# Fitting a minibinder to a DUF2642 protein

The target is a DUF2642 domain-containing protein from Bacillaceae, and the sequence here may be one domain of it. Its binding site is mostly helical: a nonpolar patch of tryptophan, methionine, leucine and isoleucine, bordered by charged and polar side chains.

Target sequence: MEHSKNKSNNRQDFDDKKSKKILELEKEVELGLWIQVMGQIIEIKGLSGLLHIEEDANSTGEQQILTGALIRTIGQILEAISVSSQIGETDIIKLLQEQKLAITGDLLVSIGSAYEVVGGIHVLQEEIVKTPRIVP

The binder has 75 residues and three helices.

Starting sequence: ESERFRQIVLILAGVAKGLFKIARANSGHFTDEYGDAVEQMFDSLLEVLESDDPDENARSIRRIAELAGEAKKAM

A model of the two together, with the target as the first chain:
């Protein structure tokens, strides 16, 4: 018993250390995603403020950038909540459901980013005849 | 128009905080310190979204960064 425990304890200690490292890294991903959500919401505030200052708000490109950022941020929130729900979850059916949610979030991020590209192209076209704007 | 987007971002931040709280309540991996730090980050975010004072916003953004460090330590 004691000798068998020594070998078993070494493997269990290694597995426990690896499991704790994985959890630590998963929490790092989680925190990063929630920080991204917060940063993207601040970005949207800044973009909406720029659009408000330009008041004549005929900039289709800037409105498209802002709308795309909103869609992207909704997707980012879905990714963040999915990761928060996956960490420590042992039920494989629930894990698969949360992973599908993350993939849905990724799709929205992609769609929102693509719409931002369309908006950015329109800003470039508008700059030929108007005051230059940032394209984030 | 831009006021509508301001209300949208306030709602979005509130929904994000609410979803975080739901995930926290339904997941066993959160320590009180970690969960509290992230919720306080959301509170500081709401302050940034509600104020146009650049000095207040700079302080609130700095607090978000400090709280992120606290959350990292509490992992």
């Amino acid at each position: 018993m004691e000798h068998s425990k020594n070998k078993s304890n070494n493997r269990q200690d290694f597995d426990d250390k690896k499991s704790k490292k994985i959890l630590e890294l998963e929490k790092e991903v989680e925190l990063g995603l929630w920080i991204q959500v917060m940063g993207q919401i601040i970005e949207i505030k800044g973009l909406s403020g720029l659009l408000h200052i330009e008041e004549d708000a005929n900039s289709t490109g800037e409105q498209q950038i802002l709308t795309g950022a909103l869609i992207r941020t909704i997707g980012q929130i879905l990714e963040a909540i999915s990761v928060s729900s996956q960490i420590g979850e042992t039920d494989i059916i629930k894990l698969l459901q949360e992973q599908k949610l993350a993939i849905t979030g990724d799709l929205l991020v992609s769609i929102g980013s693509a719409y931002e590209v369309v908006g950015g192209i329109h800003v470039l076209q508008e700059e030929i005849v108007k005051t230059p704007r940032i394209v984030p | 128009e831009s006021e509508r987007f301001r209300q949208i971002v306030l709602i979005l931040a509130g929904v994000a905080k609410g979803l975080f709280k739901i995930a926290r309540a339904n997941s066993g991996h959160f320590t009180d310190e970690y969960g509290d730090a992230v919720e306080q980050m959301f509170d500081s975010l709401l302050e940034v979204l509600e104020s146009d004072d650049p000095d207040e916003n700079a302080r609130s953004i700095r607090r978000i960064a400090e709280l992120a460090g606290e959350a990292k330590k509490a992992m």

Every structure and binding outcome below is computed rather than measured. Each round makes one or more substitutions in the template, meaning the best design so far, and compares the result with it. Target residues are marked as such, and all others belong to the binder.

## Helix 1 and the nonpolar patch

Problem: What follows from changing alanine 16 to glutamate in helix 1?

Solution: The variant underperforms greatly in silico. Ala16 rests against target Ile77, whereas the glutamate version cannot be placed reliably on the target. A longer, charged side chain probably lacks both room and a polar partner on this greasy surface.

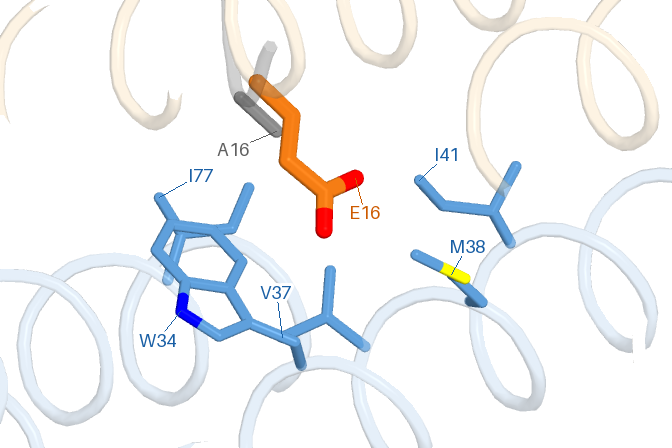
Alanine 16 (gray) to glutamate (orange), with target Trp34, Val37, Met38, Ile41 and Ile77 in blue. Dashes in these pictures mark polar contacts in a single prediction; the text follows the consensus of the predictions, so the two can differ.

Problem: How does isoleucine 8 to tryptophan, also in helix 1, fare?

Solution: It is computed to be unfavorable. Ile8 only grazes target Leu70, and tryptophan leaves the binding arrangement uncertain. The bulky ring may fit poorly, although so light an original contact explains little.

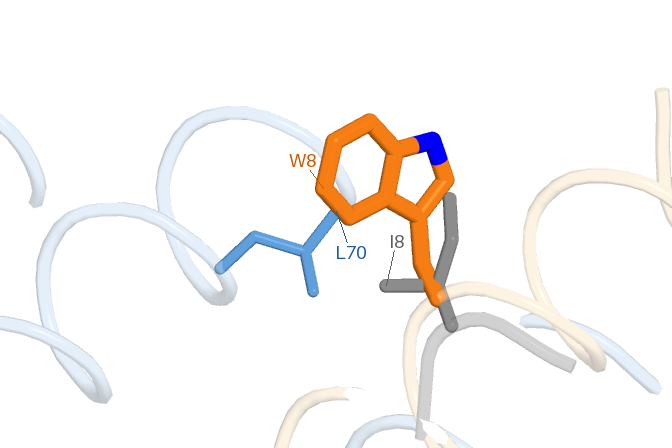
Isoleucine 8 to tryptophan, beside target Leu70.

Problem: Farther along this helix, what does phenylalanine 20 to valine do?

Solution: This substitution underperforms in silico. Phe20 lies against target Trp34, and no dependable complex emerges with valine. The short side chain is probably unable to replace the contact between aromatic rings.

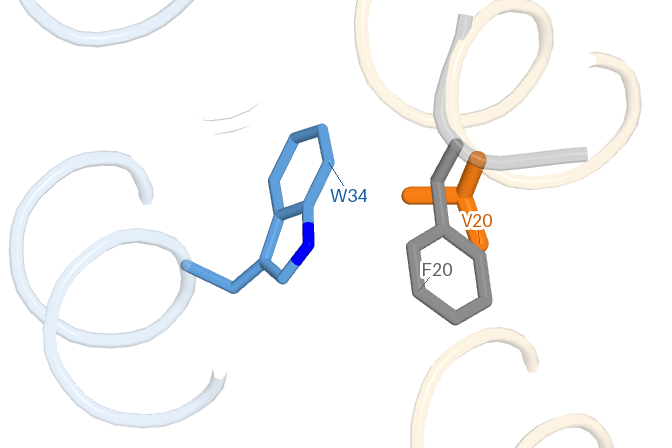
Phenylalanine 20 to valine, with target Trp34.

## Helix 2, helix 3 and the loops

Problem: What happens when leucine 49 to tyrosine in helix 2 accompanies isoleucine 64 to glutamate in helix 3?

Solution: The pair is computed to be highly unfavorable. Leu49 meets target Ile41 and Lys45, while Ile64 brushes target Met38 and Ile42. The new contacts cannot be assigned with confidence. Extra bulk or a charge near nonpolar residues could be responsible, and this round does not separate them.

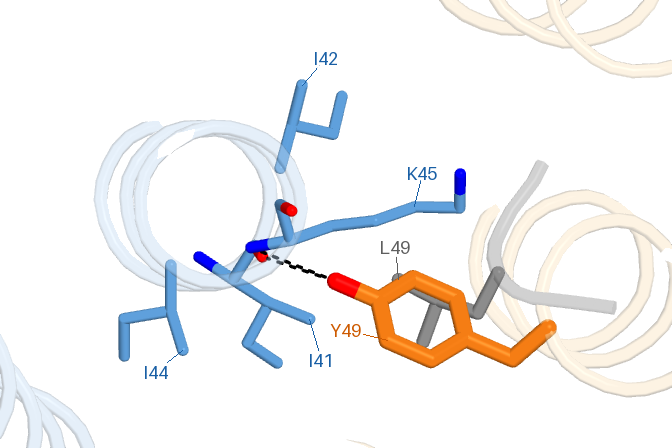
Leucine 49 to tyrosine, with target Ile41, Ile42, Ile44 and Lys45.

Problem: How does leucine 49 to phenylalanine compare with the template?

Solution: It underperforms in silico. Leucine's fit against target Ile41 and Lys45 gives way to an uncertain placement of the binder. Because phenylalanine is also nonpolar, its size or shape is the likelier difficulty.

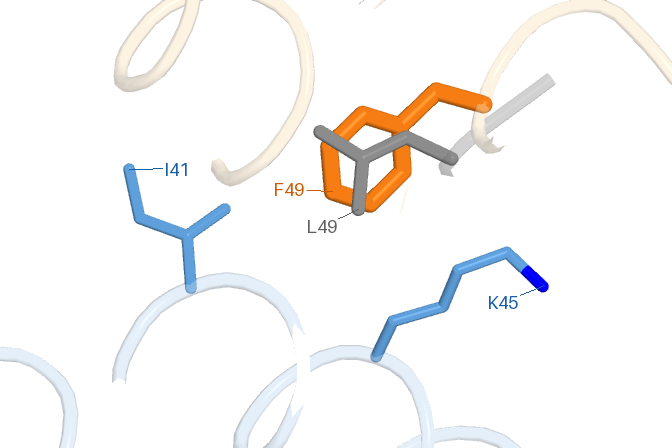
Leucine 49 to phenylalanine, beside target Ile41 and Lys45.

Problem: What if leucine 49 to phenylalanine is combined with methionine 75 to valine at the binder's tail?

Solution: Together they underperform by a wide margin in silico. In the template, Leu49 touches target Ile41 and Lys45, and Met75 lies across target Lys27, Glu28 and Leu31. The variant has no trustworthy bound structure. It fares worse than phenylalanine alone, suggesting that valine adds a cost, perhaps through its shorter reach.

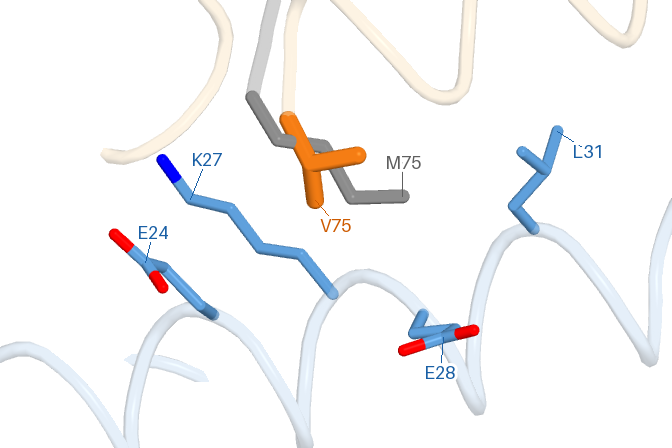
Methionine 75 to valine, with target Glu24, Lys27, Glu28 and Leu31.

Problem: What is the effect of phenylalanine 42 to isoleucine in helix 2?

Solution: The computed effect is strongly unfavorable. Phe42 presses against target Trp34 and Met38, and isoleucine yields no convincing complex. A side chain that branches close to the backbone probably cannot cover the surface that the flat ring does.

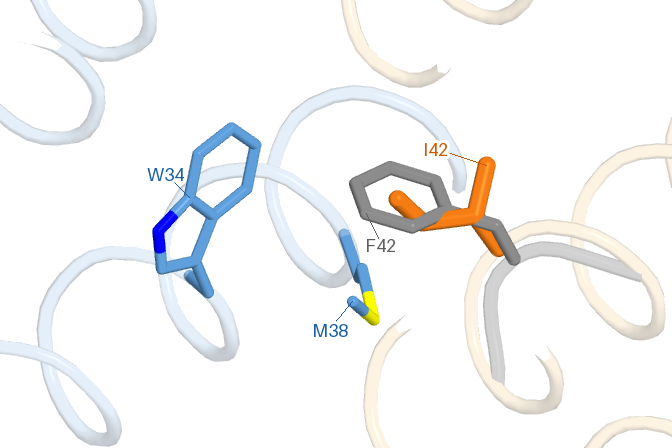
Phenylalanine 42 to isoleucine, with target Trp34 and Met38.

Problem: In the loop after helix 2, how does aspartate 52 to histidine fare?

Solution: It underperforms severely in silico. Asp52 makes only marginal contact with target Lys45, and the position of the histidine variant is unresolved. Losing a negative charge near that lysine may matter, but the contacts alone do not explain so large a drop.

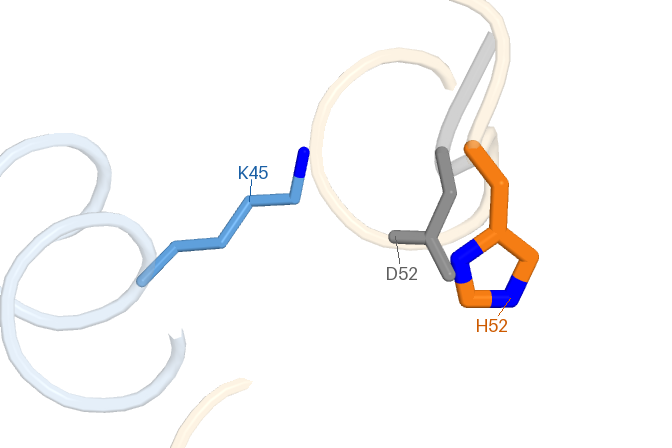
Aspartate 52 to histidine, near target Lys45.

Problem: What comes of methionine 41 to leucine in helix 2?

Solution: This exchange is computed to be very unfavorable. Met41 sits against target Met38, while leucine gives no reliable arrangement to inspect. Both are nonpolar, so methionine's length and flexibility may be what this position needs.

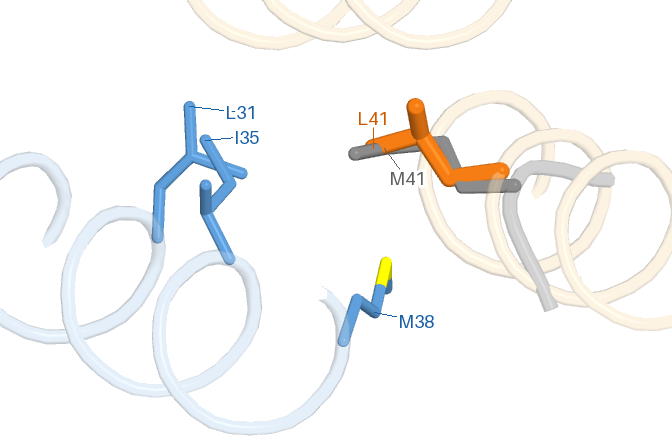
Methionine 41 to leucine, with target Leu31, Ile35 and Met38.

Problem: How does the design respond to serine 27 to threonine, in the loop after helix 1?

Solution: It underperforms in silico, so the starting design remains the template. Ser27 skims target Ser84 and Ile87, and threonine's contacts are uncertain. The added methyl group might disturb the loop, though the contacts offer no clear cause.

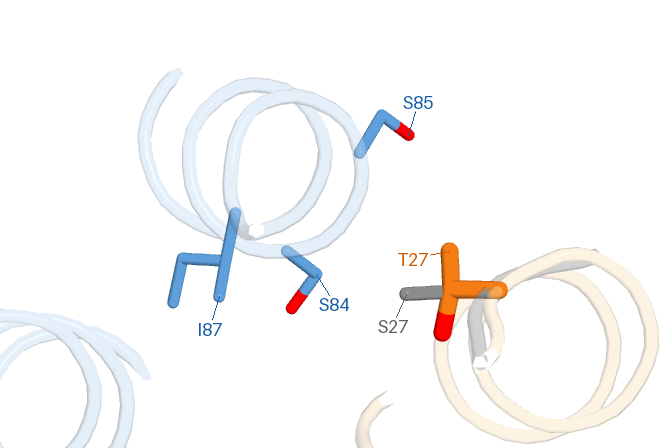
Serine 27 to threonine, with target Ser84, Ser85 and Ile87.

## The middle of the site and the neighboring loop

Problem: What does valine 9 to leucine do in helix 1?

Solution: It outperforms in silico, and Leu9 joins the template. Val9 contacts target Ile44, while leucine keeps that contact and also reaches target Ile41 and Lys45. Elsewhere, Leu19 settles against target Ile81. The longer side chain plausibly fills space between the target's isoleucines and the nonpolar stem of its lysine.

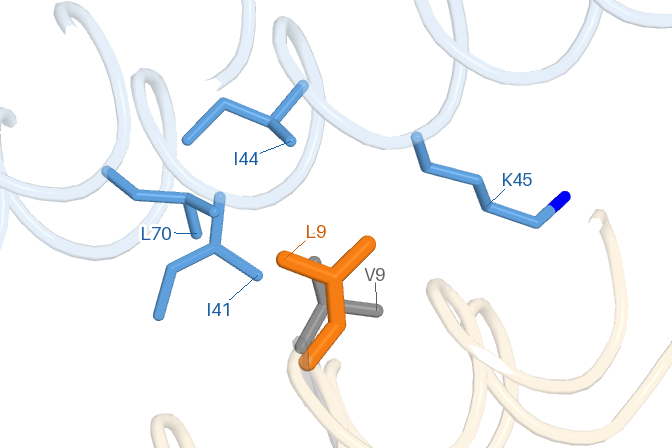
Valine 9 to leucine, with target Ile41, Ile44, Lys45 and Leu70.

Problem: How does phenylalanine 42 to tyrosine compare with this template?

Solution: The substitution is computed to be unfavorable. Tyrosine retains the contacts with target Trp34 and Met38, adds target Val37, and forms a hydrogen bond to the backbone of target Trp34. Glu1 also gains contact with target His52, and Met41 with target Ile35. These gains do not explain the result, but burying the hydroxyl may cost more than its bond returns.

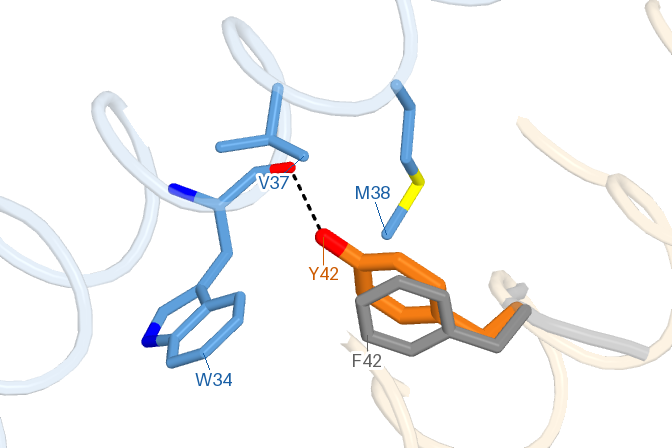
Phenylalanine 42 to tyrosine, with target Trp34, Val37 and Met38.

Problem: What happens with serine 27 to aspartate?

Solution: The variant underperforms in silico. Serine lightly touches target Ser84 and Ile87, and aspartate grazes only the former. Nearby His29 gains contact with target Gly88 but loses its hydrogen bond to target Glu30 and its packing against target Lys27 and Ser84. Taken with the threonine result, this suggests that the loop sits best with a small residue here.

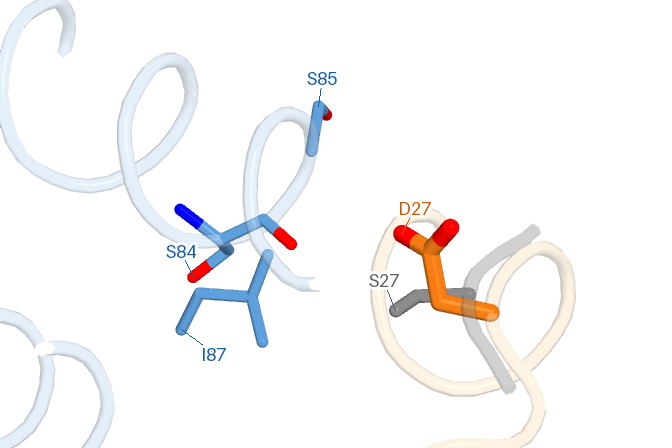
Serine 27 to aspartate, near target Ser84, Ser85 and Ile87.

Problem: What is the outcome of phenylalanine 42 to valine?

Solution: It is computed to be far less favorable than the template. The ring that meets target Trp34 and Met38 is gone, and the binder finds no well-defined position. Valine and isoleucine both incur larger losses than tyrosine, which points to a preference for an aromatic ring.

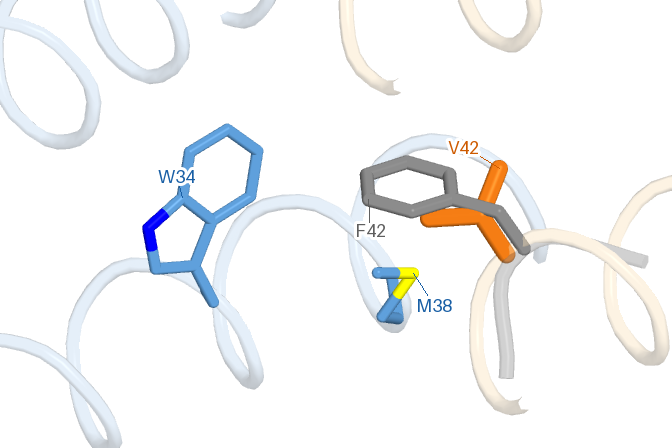
Phenylalanine 42 to valine, beside target Trp34 and Met38.

Problem: How does methionine 41 to arginine fare?

Solution: It performs about level with the template in silico, and Met41 is retained. Arginine also leans on target Met38. Phe42, Ile64 and Leu67 gain contacts with target Val37, Met38 and Leu31, respectively. Meanwhile, Val48 loses its backbone hydrogen bond to target Lys45, and Ala68 and Lys72 lose packing against target Ile35 and Glu28. Arginine's long, flexible stem may imitate methionine in a way that leucine cannot.

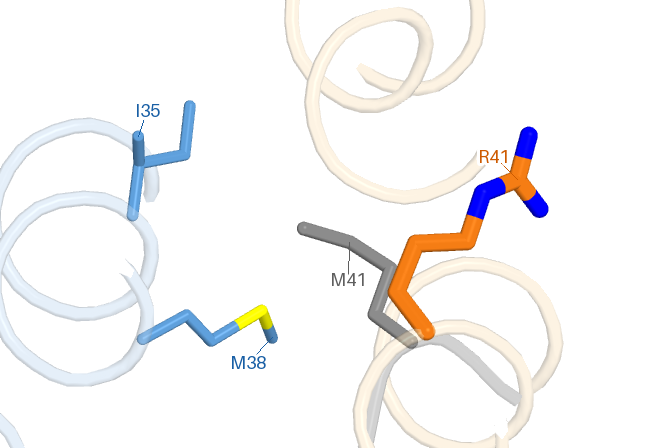
Methionine 41 to arginine, with target Ile35 and Met38.

## The edges of the site

Problem: What results from isoleucine 8 to leucine together with asparagine 57 to tryptophan in helix 3?

Solution: The combination underperforms heavily in silico. In this template, Ile8 rests on target Leu70 and Asn57 just reaches target Lys45. The variant cannot be positioned with confidence. Either the altered branching or the large new ring could be at fault.

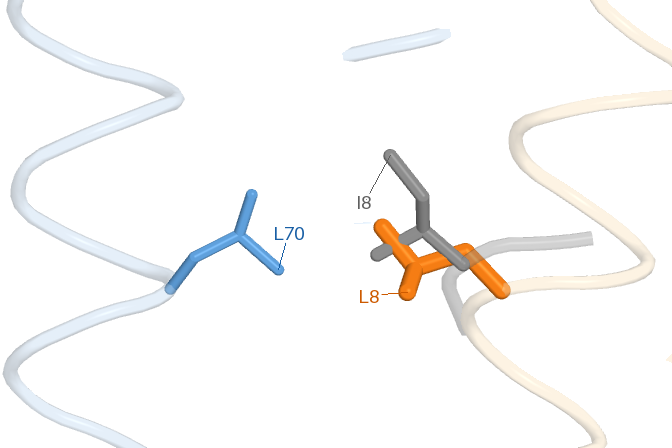
Isoleucine 8 to leucine, with target Leu70.

Problem: Near the start of helix 1, what does phenylalanine 5 to aspartate do?

Solution: It is computed to be favorable, and Asp5 is carried forward. Phe5 lies against target Ser48 and Leu66. Aspartate gives up the leucine contact but stays against the serine and forms a hydrogen bond to it, while Glu1 gains contact with target His52. This polar edge seems better served by a short hydrogen bond acceptor than by a large nonpolar ring.

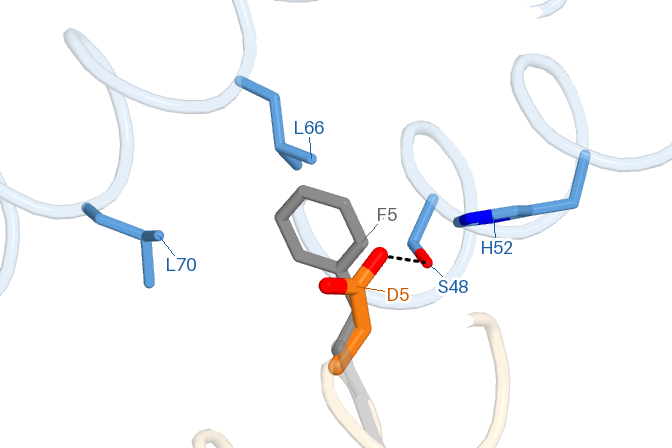
Phenylalanine 5 to aspartate, with target Ser48, His52, Leu66 and Leu70.

Problem: What follows from aspartate 5 to glycine?

Solution: Glycine underperforms sharply in silico, so Asp5 stays. The hydrogen bond and packing with target Ser48 vanish, leaving no persistent contact here. Ser2 also loses touch with target His52, and Ser51 loses its backbone hydrogen bond to target Lys45. Beyond removing the side chain, glycine may loosen the helix.

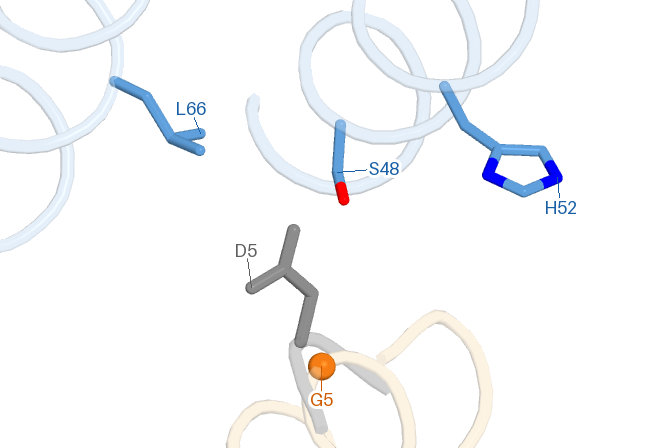
Aspartate 5 to glycine, with target Ser48, His52 and Leu66.

Problem: How does phenylalanine 30 to methionine, in the loop after helix 1, fare alongside leucine 49 to valine?

Solution: The pair outperforms in silico, and both enter the template. Phe30 rests against target Glu30, whereas methionine only brushes target Glu30 and Ser84. Valine likewise touches target Ile41 and Lys45 more lightly than leucine does. His29 loses its backbone hydrogen bond to target Lys27, and Tyr34 its packing against target Glu30. These lighter contacts do not explain the gain, and neither substitution can be credited alone.

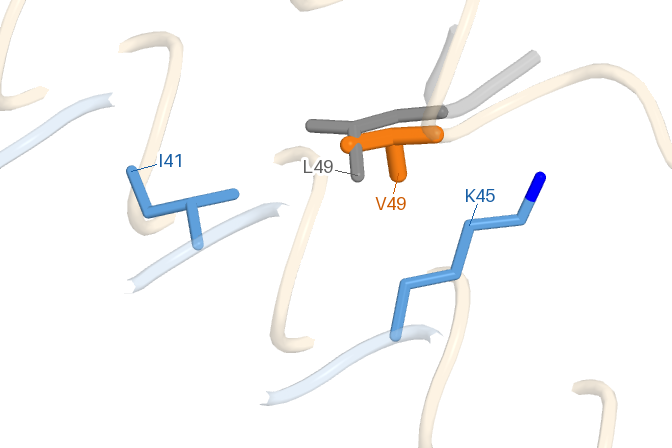
Leucine 49 to valine, with target Ile41 and Lys45.

## The whole interface

The best design overall carries Asp5, Leu9, Met30 and Val49. It greatly outperforms the starting design in silico, and its interface is predicted with confidence.

Final sequence: ESERDRQILLILAGVAKGLFKIARANSGHMTDEYGDAVEQMFDSLLEVVESDDPDENARSIRRIAELAGEAKKAM

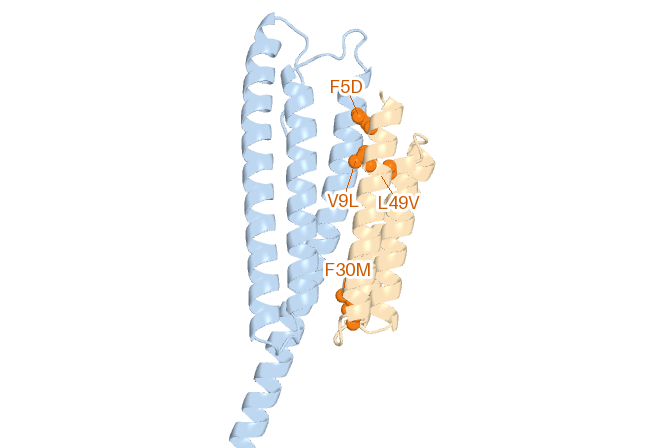
The final complex, with the target pale blue, the binder pale orange and the side chains that differ from the start as orange spheres.

The predictions favor a closely fitted nonpolar center. Phenylalanines at positions 20 and 42 cover target Trp34, and a long, flexible side chain at 41 meets target Met38. Leucine at 9 reaches target Ile44 and Lys45, while a small alanine at 16 fits against target Ile77. Leu12, Leu19 and Leu45 extend this modelled surface, although no round varies them.

At the edges, the predictions favor aspartate at 5 as a partner for target Ser48, along with serine at 27, aspartate at 52 and methionine at 75. Methionine at 30 and valine at 49 are supported only as a pair. The modelled rim also includes a hydrogen bond from His29 to target Glu30, a salt bridge from Lys72 to target Glu28, and backbone hydrogen bonds from Val48 and Ser51 to target Lys45.

The predictions argue against short, branched replacements for the central phenylalanines, and against tyrosine at 42, glutamate at 16, leucine at 41, glycine at 5 and aromatic rings at 8 or 49.